The target is a rhodanese domain-containing protein from Helicobacter.

Target sequence: MYIKHKSLATPIDLQNDKLDNCIIIDLRSRGYFLISHIPNALNLDSLSRISFIAQENPDKRIVLYCHSGASAADFGNKLVEMGYKNIFYLDENFFNLPKMGITIQYNT

Starting nanobody (numbered sequentially, not by an antibody scheme): QLQLVESGGGLVQAGGSLRLSCTASGSKSPGGWFRQGPGKEREFVAYIRLSDGATYYADSVKGRFTISRDNAKNTLYLQMNSLKSEDTAVYYCAAPNPRGPGGIVWGKGTRVTVSS

The predicted pose of the binder on its target:
Amino acid sequence: MYIKHKSLATPIDLQNDKLDNCIIIDLRSRGYFLISHIPNALNLDSLSRISFIAQENPDKRIVLYCHSGASAADFGNKLVEMGYKNIFYLDENFFNLPKMGITIQYNT
Amino acid sequence: QLQLVESGGGLVQAGGSLRLSCTASGSKSPGGWFRQGPGKEREFVAYIRLSDGATYYADSVKGRFTISRDNAKNTLYLQMNSLKSEDTAVYYCAAPNPRGPGGIVWGKGTRVTVSS
């Protein structure tokens, strides 16, 4: 698996991962989320709110994504540095997700 | 080919009003307004859902801006009242587009300048 954005968080290998038992966090601004997003994703860009979710859900994978993977990698670093072990991210351009088998919901 | 054309931008004094329009050619329907101020990233302003007309606003514009559509004309509007200097930006119309970058088609933008 090729890594574009390095992180202490674990990158998801979309070729081999079904994203089961996870909470998906969309880090993009609200307008992008309102237009389209991964189904059931939460739109959050607050480190404190995301850390609370990680704390309350230690048995689930917290999967971060953004436009390109850069912000997701950066938030992943911060969350791992805070001590959370269940932090994952999509190191992929949002536009490419459908080609990699991820369903995208459009708000129309 | 989808194209979005914004109009209605210009120079206005603080406290004034402007109405932006966005007309789409082709089969796509615009639903969103974004803006990019000097030295800032492009940010969300307002969105209207085509299916049921639900509206969404950035906190910074709630109560001052109103988004609407004329479905017959395939035209999206943004009524901007009580304008402030911080509303100065290039305003972009947006439509969902699964085949485009980030899944969004953007217009070329219309410039709004709010003078004090």

All structures and effects on binding described here are computed predictions, not measurements.

## Variant 1

Leu50Gly and Pro101Ile replace binder residues that only graze target Thr108 and Phe95, respectively. With these mutations, predicted affinity falls below that of the starting design. The variant has no reliable placement on the target, and the loss of two such faint contacts does little to explain why.

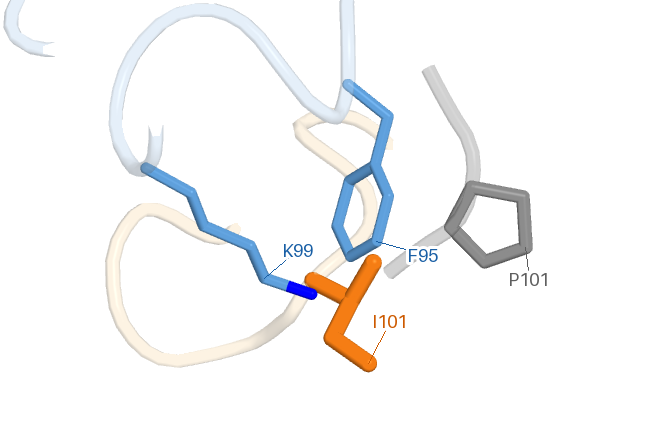
Pro101Ile near target Phe95 and Lys99, overlaid on the earlier pose, with the old side chain gray, the new one orange and target residues blue. Throughout, dashed lines are the polar contacts of just the one model drawn; the discussion ignores those that don't recur across predictions.

## Variant 2

Arg49Ser, Ala94Arg and Gly100Lys are made together. Binder Arg49 hydrogen-bonds to target Asn107 and rests against it and Thr108; Ala94 has no steady contact, and Gly100 brushes target Phe95. Introducing the three is expected to lower binding sharply. No dependable pose emerges. Two long, charged side chains may fit poorly where small ones stood, but no single cause can be identified.

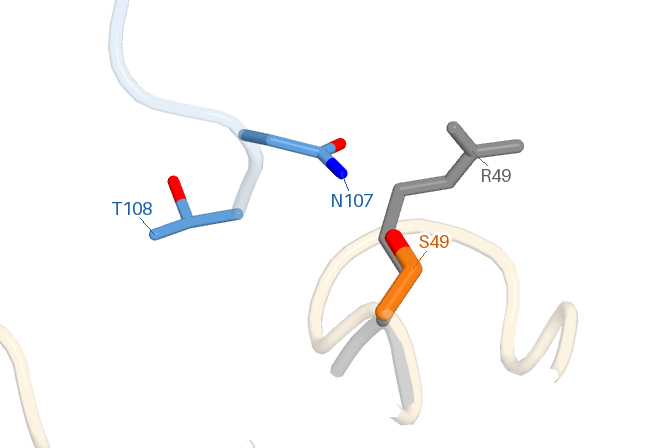
Arg49Ser beside target Asn107 and Thr108, overlaid on the earlier pose.

## Variant 3

Tyr47Phe accompanies Pro98Ile and Arg99Tyr. Binder Tyr47 lies against target Leu34, Ile35 and Asn107, hydrogen-bonding to the backbone of the last. Binder Pro98 meets target Tyr106, while Arg99 has no stable partner. Against the incumbent, still the starting design, the prediction is much weaker binding. The bound geometry is uncertain, but phenylalanine lacks the hydrogen-bonding hydroxyl of tyrosine, which may contribute.

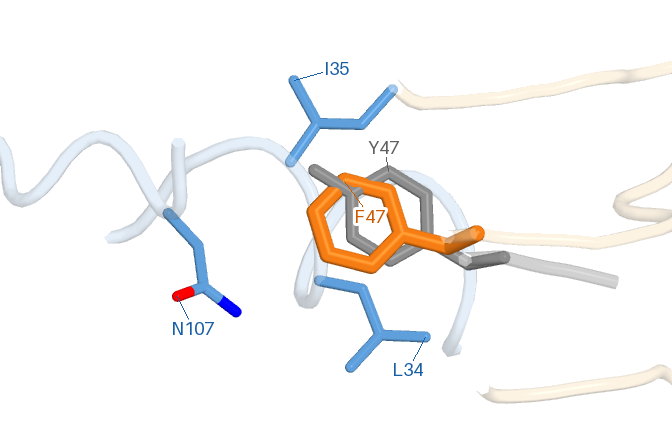
Tyr47Phe with target Leu34, Ile35 and Asn107.

## Variant 4

Pro96Trp, Pro101Val and Gly102Ser alter the third binding loop, where Pro96 contacts target Ile35 and Thr108 and the other two residues skim target Phe95. Built from the incumbent, this variant is modelled as by far the weaker binder. It cannot be positioned with confidence; one possibility is that tryptophan is too large for the space proline occupies.

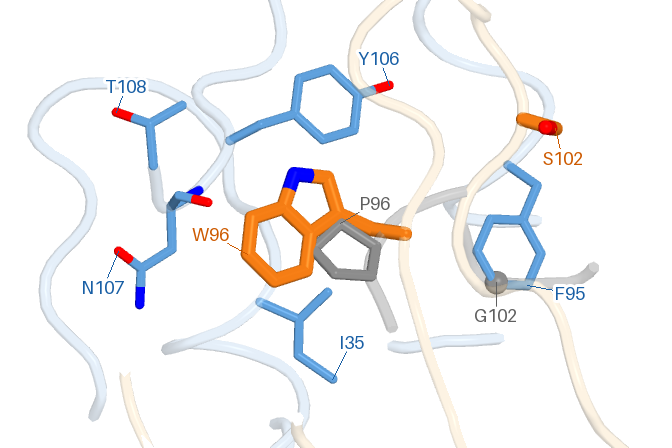
Pro96Trp and Gly102Ser among target Ile35, Phe95, Tyr106 and Thr108.

## Variant 5

Tyr47Trp, Tyr56Ser and Pro96Phe change the binder's cover over a hydrophobic patch: both tyrosines touch target Leu34, and Tyr47 and Pro96 touch target Ile35. With these in place, the nanobody is predicted to bind far worse. No credible pose is found. Crowding at positions 47 and 96 and lost packing at 56 are all plausible causes.

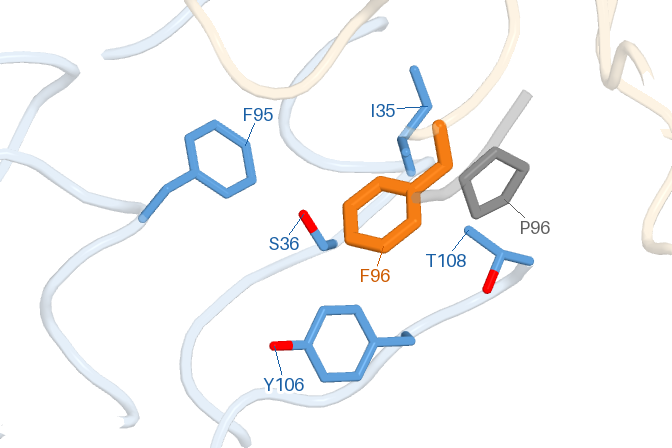
Pro96Phe among target Ile35, Ser36, Tyr106 and Thr108.

## Variant 6

Arg49Tyr, Pro96Asp and Gly102Phe replace, in turn, a hydrogen-bond partner of target Asn107, a contact with target Ile35 and Thr108, and a light touch on target Phe95. Computed binding afterward is much worse than the incumbent's. The pose is unresolved, although placing a carboxylate beside the nonpolar target Ile35 could carry a desolvation cost.

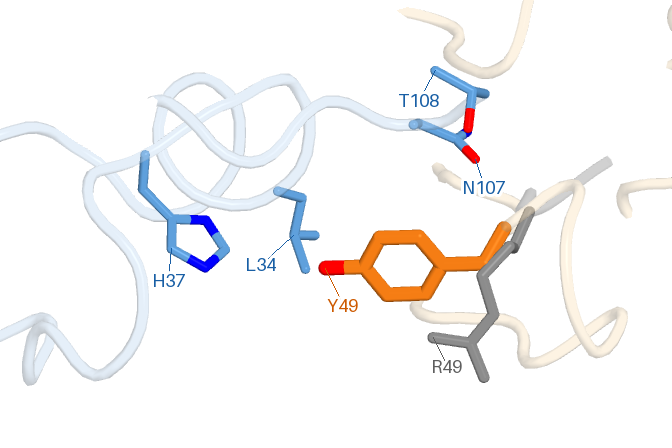
Arg49Tyr with target Leu34, His37, Asn107 and Thr108.

## Variant 7

Gly100Asn and Pro101Ala change two loop residues that scarcely reach target Phe95. With this pair, predicted affinity rises, and the variant becomes the incumbent.

Binder Asn100 hydrogen-bonds to the backbone of target Phe95, and Ala101 settles against target Pro98, Ile104 and Tyr106. The binder backbone bonds to target Tyr106 at positions 97, 100 and 101, and to the backbone of target Thr108 at Leu50. Binder Pro96 leaves target Thr108 for Tyr106, which binder Pro98 no longer presses against. The loop appears to reseat more closely, though neither mutation can be credited alone.

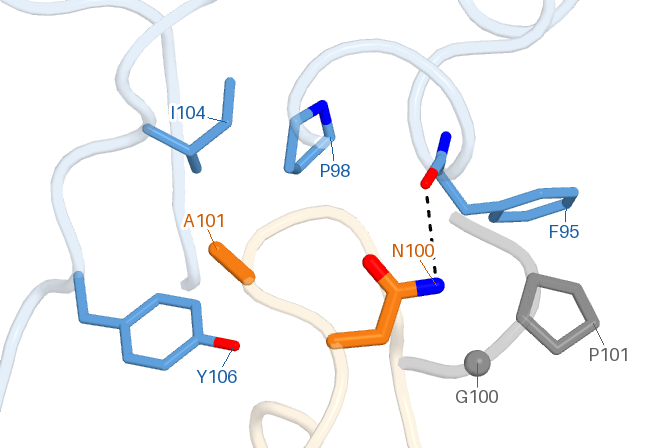
Gly100Asn and Pro101Ala with target Phe95, Pro98, Ile104 and Tyr106, the old binder overlaid on the new pose.

## Variant 8

Arg49Gln, Ala101Pro and Gly103Leu are applied to the new incumbent. Arg49 engages target Asn107 and Thr108, Ala101 sits on target Pro98, Ile104 and Tyr106, and Gly103 grazes target Phe95. Introducing them is predicted to raise binding, and all three are carried forward.

Leu103 now lies against target Phe95, while the restored Pro101 contacts target Ile104 and Tyr106 and bonds through its backbone to target Ser36. Gln49 has no steady contact, and hydrogen bonds from binder Tyr47, Leu50 and Asn97 disappear. Added hydrophobic burial may outweigh these losses.

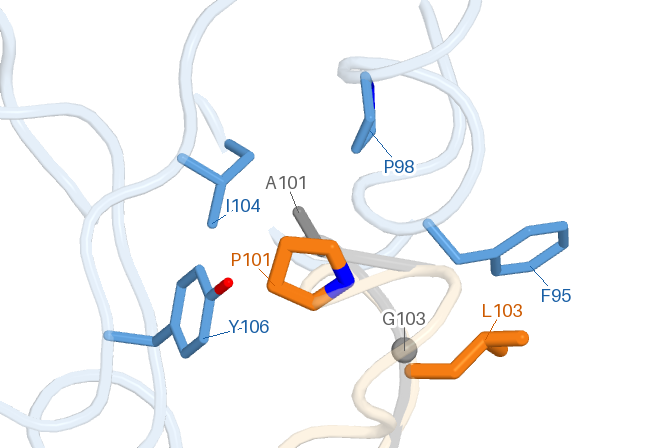
Ala101Pro and Gly103Leu against target Phe95, Pro98, Ile104 and Tyr106.

## Variant 9

Gln49Leu changes a residue with no stable partner, and Ile104Tyr one that rests on target Tyr32 and Ile35. The resulting variant is expected to be a much weaker binder than the incumbent. Yet Leu49 reaches target Asn107, and Tyr104 keeps both contacts while adding a hydrogen bond to target Arg28. The contacts do not explain the decline, a reminder that more of them need not mean a better fit.

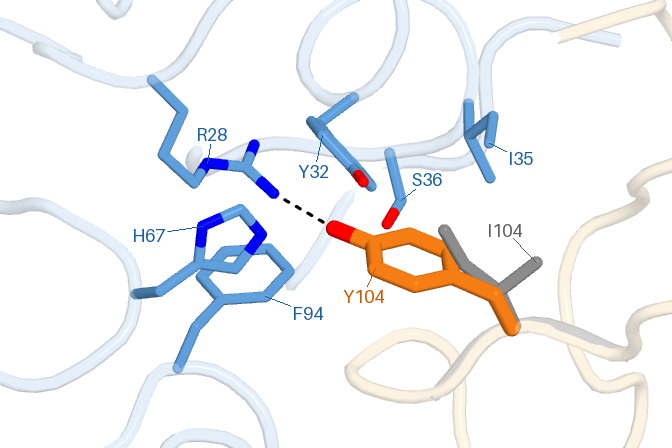
Binder Ile104Tyr among target Arg28, Tyr32, Ile35 and Phe94.

## Variant 10

Ser51Ile is paired with Pro96Ala. Binder Ser51 shares a backbone-to-backbone hydrogen bond with target Thr108, and Pro96 touches target Ile35 and Tyr106. With both mutations in place, the nanobody is modelled to bind better, making this the incumbent. Ile51 has no persistent contact, and Ala96 retains only target Tyr106. No new interaction accounts for the gain; perhaps alanine lets the loop settle with less strain.

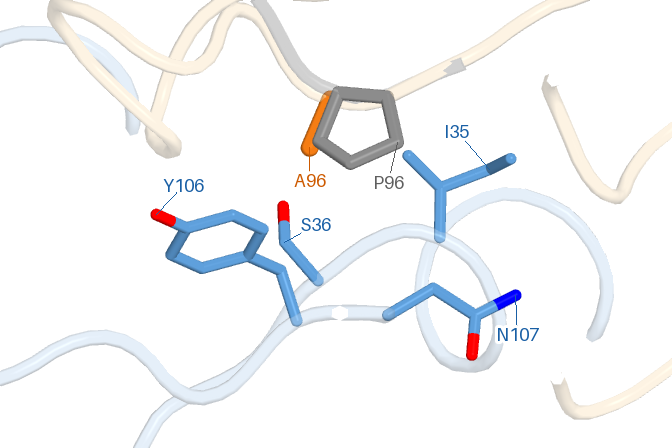
Pro96Ala with target Ile35, Ser36, Tyr106 and Asn107.

## Variant 11

Tyr56Ile and Pro98Met replace a binder ring lying on target Leu34 and a proline now only brushing target Tyr106. Predicted binding after these mutations is far worse than the incumbent's. Both contacts persist, but the backbone of binder Tyr57 loses a hydrogen bond to target Arg30. The branched isoleucine may shift its neighbour or cover the target leucine less well than a flat ring.

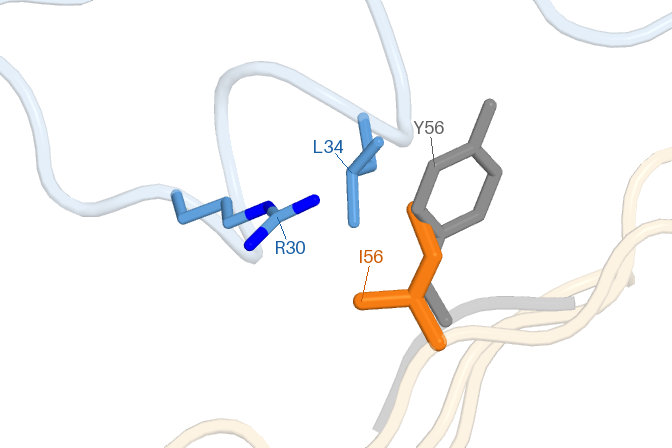
Tyr56Ile beside target Arg30 and Leu34.

## Variant 12

Ile51Gln and Ala96Tyr revisit two binder positions, the first without a steady contact and the second against target Tyr106. With these mutations, computed affinity falls steeply. Gln51 skims target Thr108 and Tyr96 still meets target Tyr106, but the bond from binder Tyr57 to target Arg30 is lost. A large ring at 96 may displace the binder, consistent with the tryptophan and phenylalanine variants.

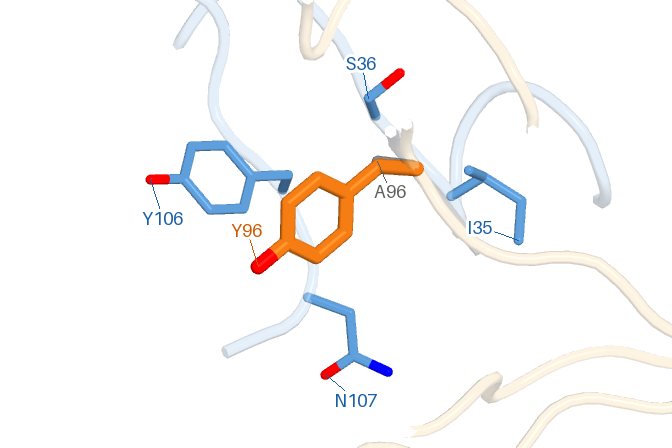
Ala96Tyr with target Ile35, Ser36, Tyr106 and Asn107.

## Variant 13

Ala95Ser and Ala96Ser each add a hydroxyl to the binder, where Ala95 grazes target Ile35 and Ala96 contacts target Tyr106. Introducing them is predicted to lower binding greatly. The contacts are unchanged and so offer no explanation, but burying polar groups without hydrogen-bond partners would be costly on this hydrophobic surface.

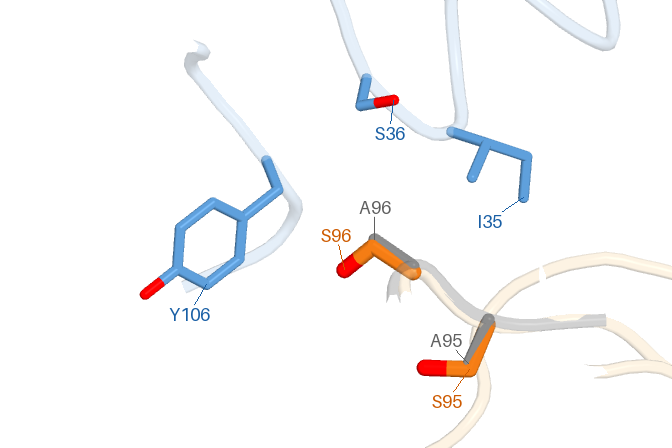
Ala95Ser and Ala96Ser near target Ile35, Ser36 and Tyr106.

## Variant 14

Tyr47Ile is combined with Ala95Trp. In the incumbent, Tyr47 lies against target Leu34, Ile35 and Asn107, hydrogen-bonding to Asn107 and the Leu34 backbone; Ala95 lightly touches target Ile35. Relative to that design, modelled binding is far weaker.

Ile47 contacts target Gly31, Leu34 and Ile35 but makes neither hydrogen bond, and Trp95 finds no steady partner. Bonds from binder Gln49 to target Asn107 and binder Tyr57 to target Arg30, both present in the incumbent, also vanish. The missing hydroxyl probably matters, though the bulky tryptophan may share the blame.

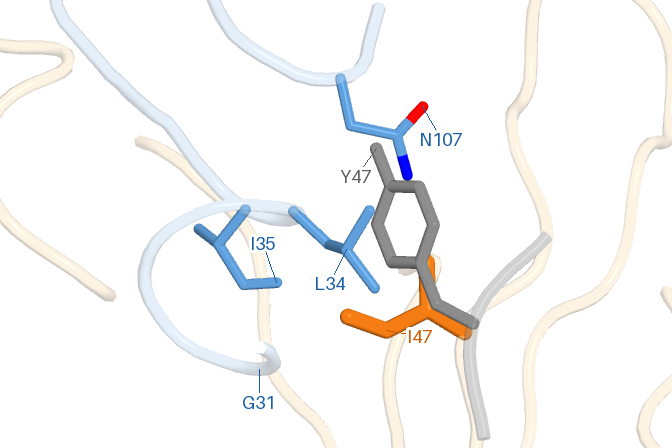
Tyr47Ile with target Gly31, Leu34, Ile35 and Asn107.

## Variant 15

Lys28Thr and Leu50Ser both face the target's C-terminus. Binder Lys28 touches target Thr108 and bonds to its backbone, while Leu50 rests on target Asn107 and Thr108, its own backbone bonding to the former. This variant is predicted to be the stronger binder, and it replaces the incumbent.

Ser50 keeps the backbone bond and adds a side-chain hydrogen bond to target Asn107. Thr28 has no lasting contact, but binder Ser29 now meets target Asn107 and Thr108, and Phe44 reaches target Arg30. Binder Phe34 loses target Tyr32, and Gln49 its bond to target Asn107. A small polar residue plausibly suits the asparagine amide, although the two mutations are not tested separately.

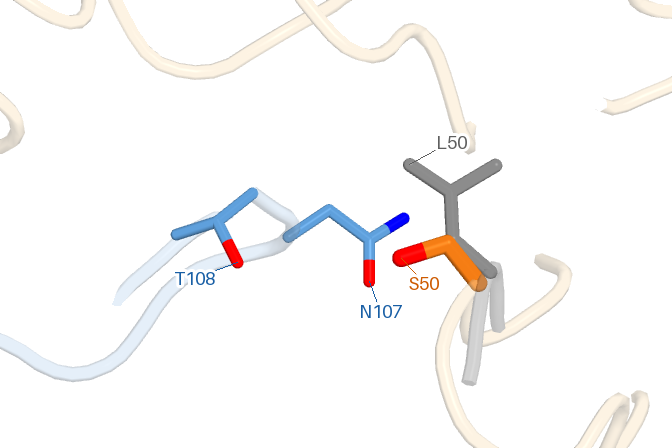
Leu50Ser beside target Asn107 and Thr108.

## Variant 16

Gly31Asp and Asn100Tyr replace a binder glycine that grazes target Asn107 and the asparagine bonded to the backbone of target Phe95. With these in place, the nanobody is expected to bind far worse, and the incumbent stands. No trustworthy pose remains. Loss of the asparagine's bond or crowding by the new aspartate could be responsible.

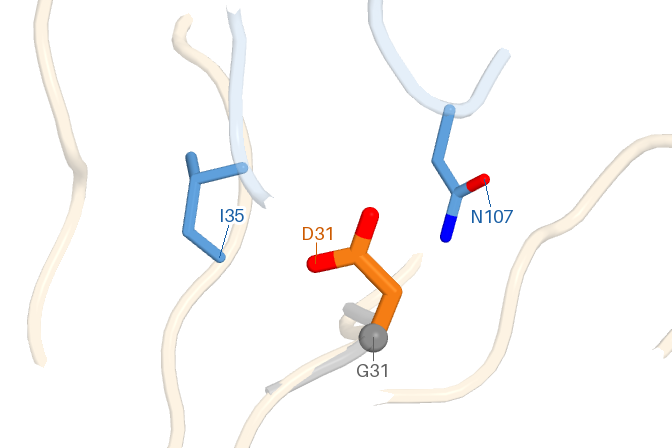
Binder Gly31Asp near target Ile35 and Asn107, overlaid on the earlier pose.

## The final design and the target's preferences

Variant 15 is the best overall, with predicted binding far above that of the start and a confidently modelled interface. It carries Lys28Thr, Arg49Gln, Leu50Ser, Ser51Ile, Pro96Ala, Gly100Asn and Gly103Leu.

Final sequence: QLQLVESGGGLVQAGGSLRLSCTASGSTSPGGWFRQGPGKEREFVAYIQSIDGATYYADSVKGRFTISRDNAKNTLYLQMNSLKSEDTAVYYCAAANPRNPGLIVWGKGTRVTVSS

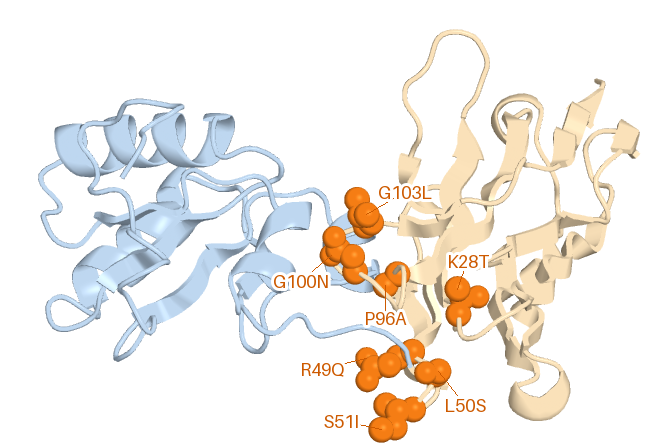
The final complex, with the target pale blue, the binder pale orange and side chains that differ from the start as orange spheres.

The predictions favor an aromatic and aliphatic binder face, formed by Phe34, Phe44, Tyr47, Tyr56, Ile104 and Trp106, over the target helix from Arg30 to Ile35. Tyrosine suits position 47, where it combines packing with hydrogen bonds. In the third loop, they favor a small nonpolar Ala96 against target Tyr106, a hydrogen-bonding Asn100 and hydrophobic Leu103 at target Phe95, and a compact Pro101 against target Pro98, Ile104 and Tyr106. At target Asn107, they favor small polar partners, Ser29 and Ser50, supported by backbone hydrogen bonds from binder positions 48 and 50.

Because every variant carries several mutations, individual preferences remain inferences. Within that limit, the predictions favor keeping binder Tyr47, Tyr56 and Ile104, and avoiding bulky or polar side chains at binder positions 95 and 96.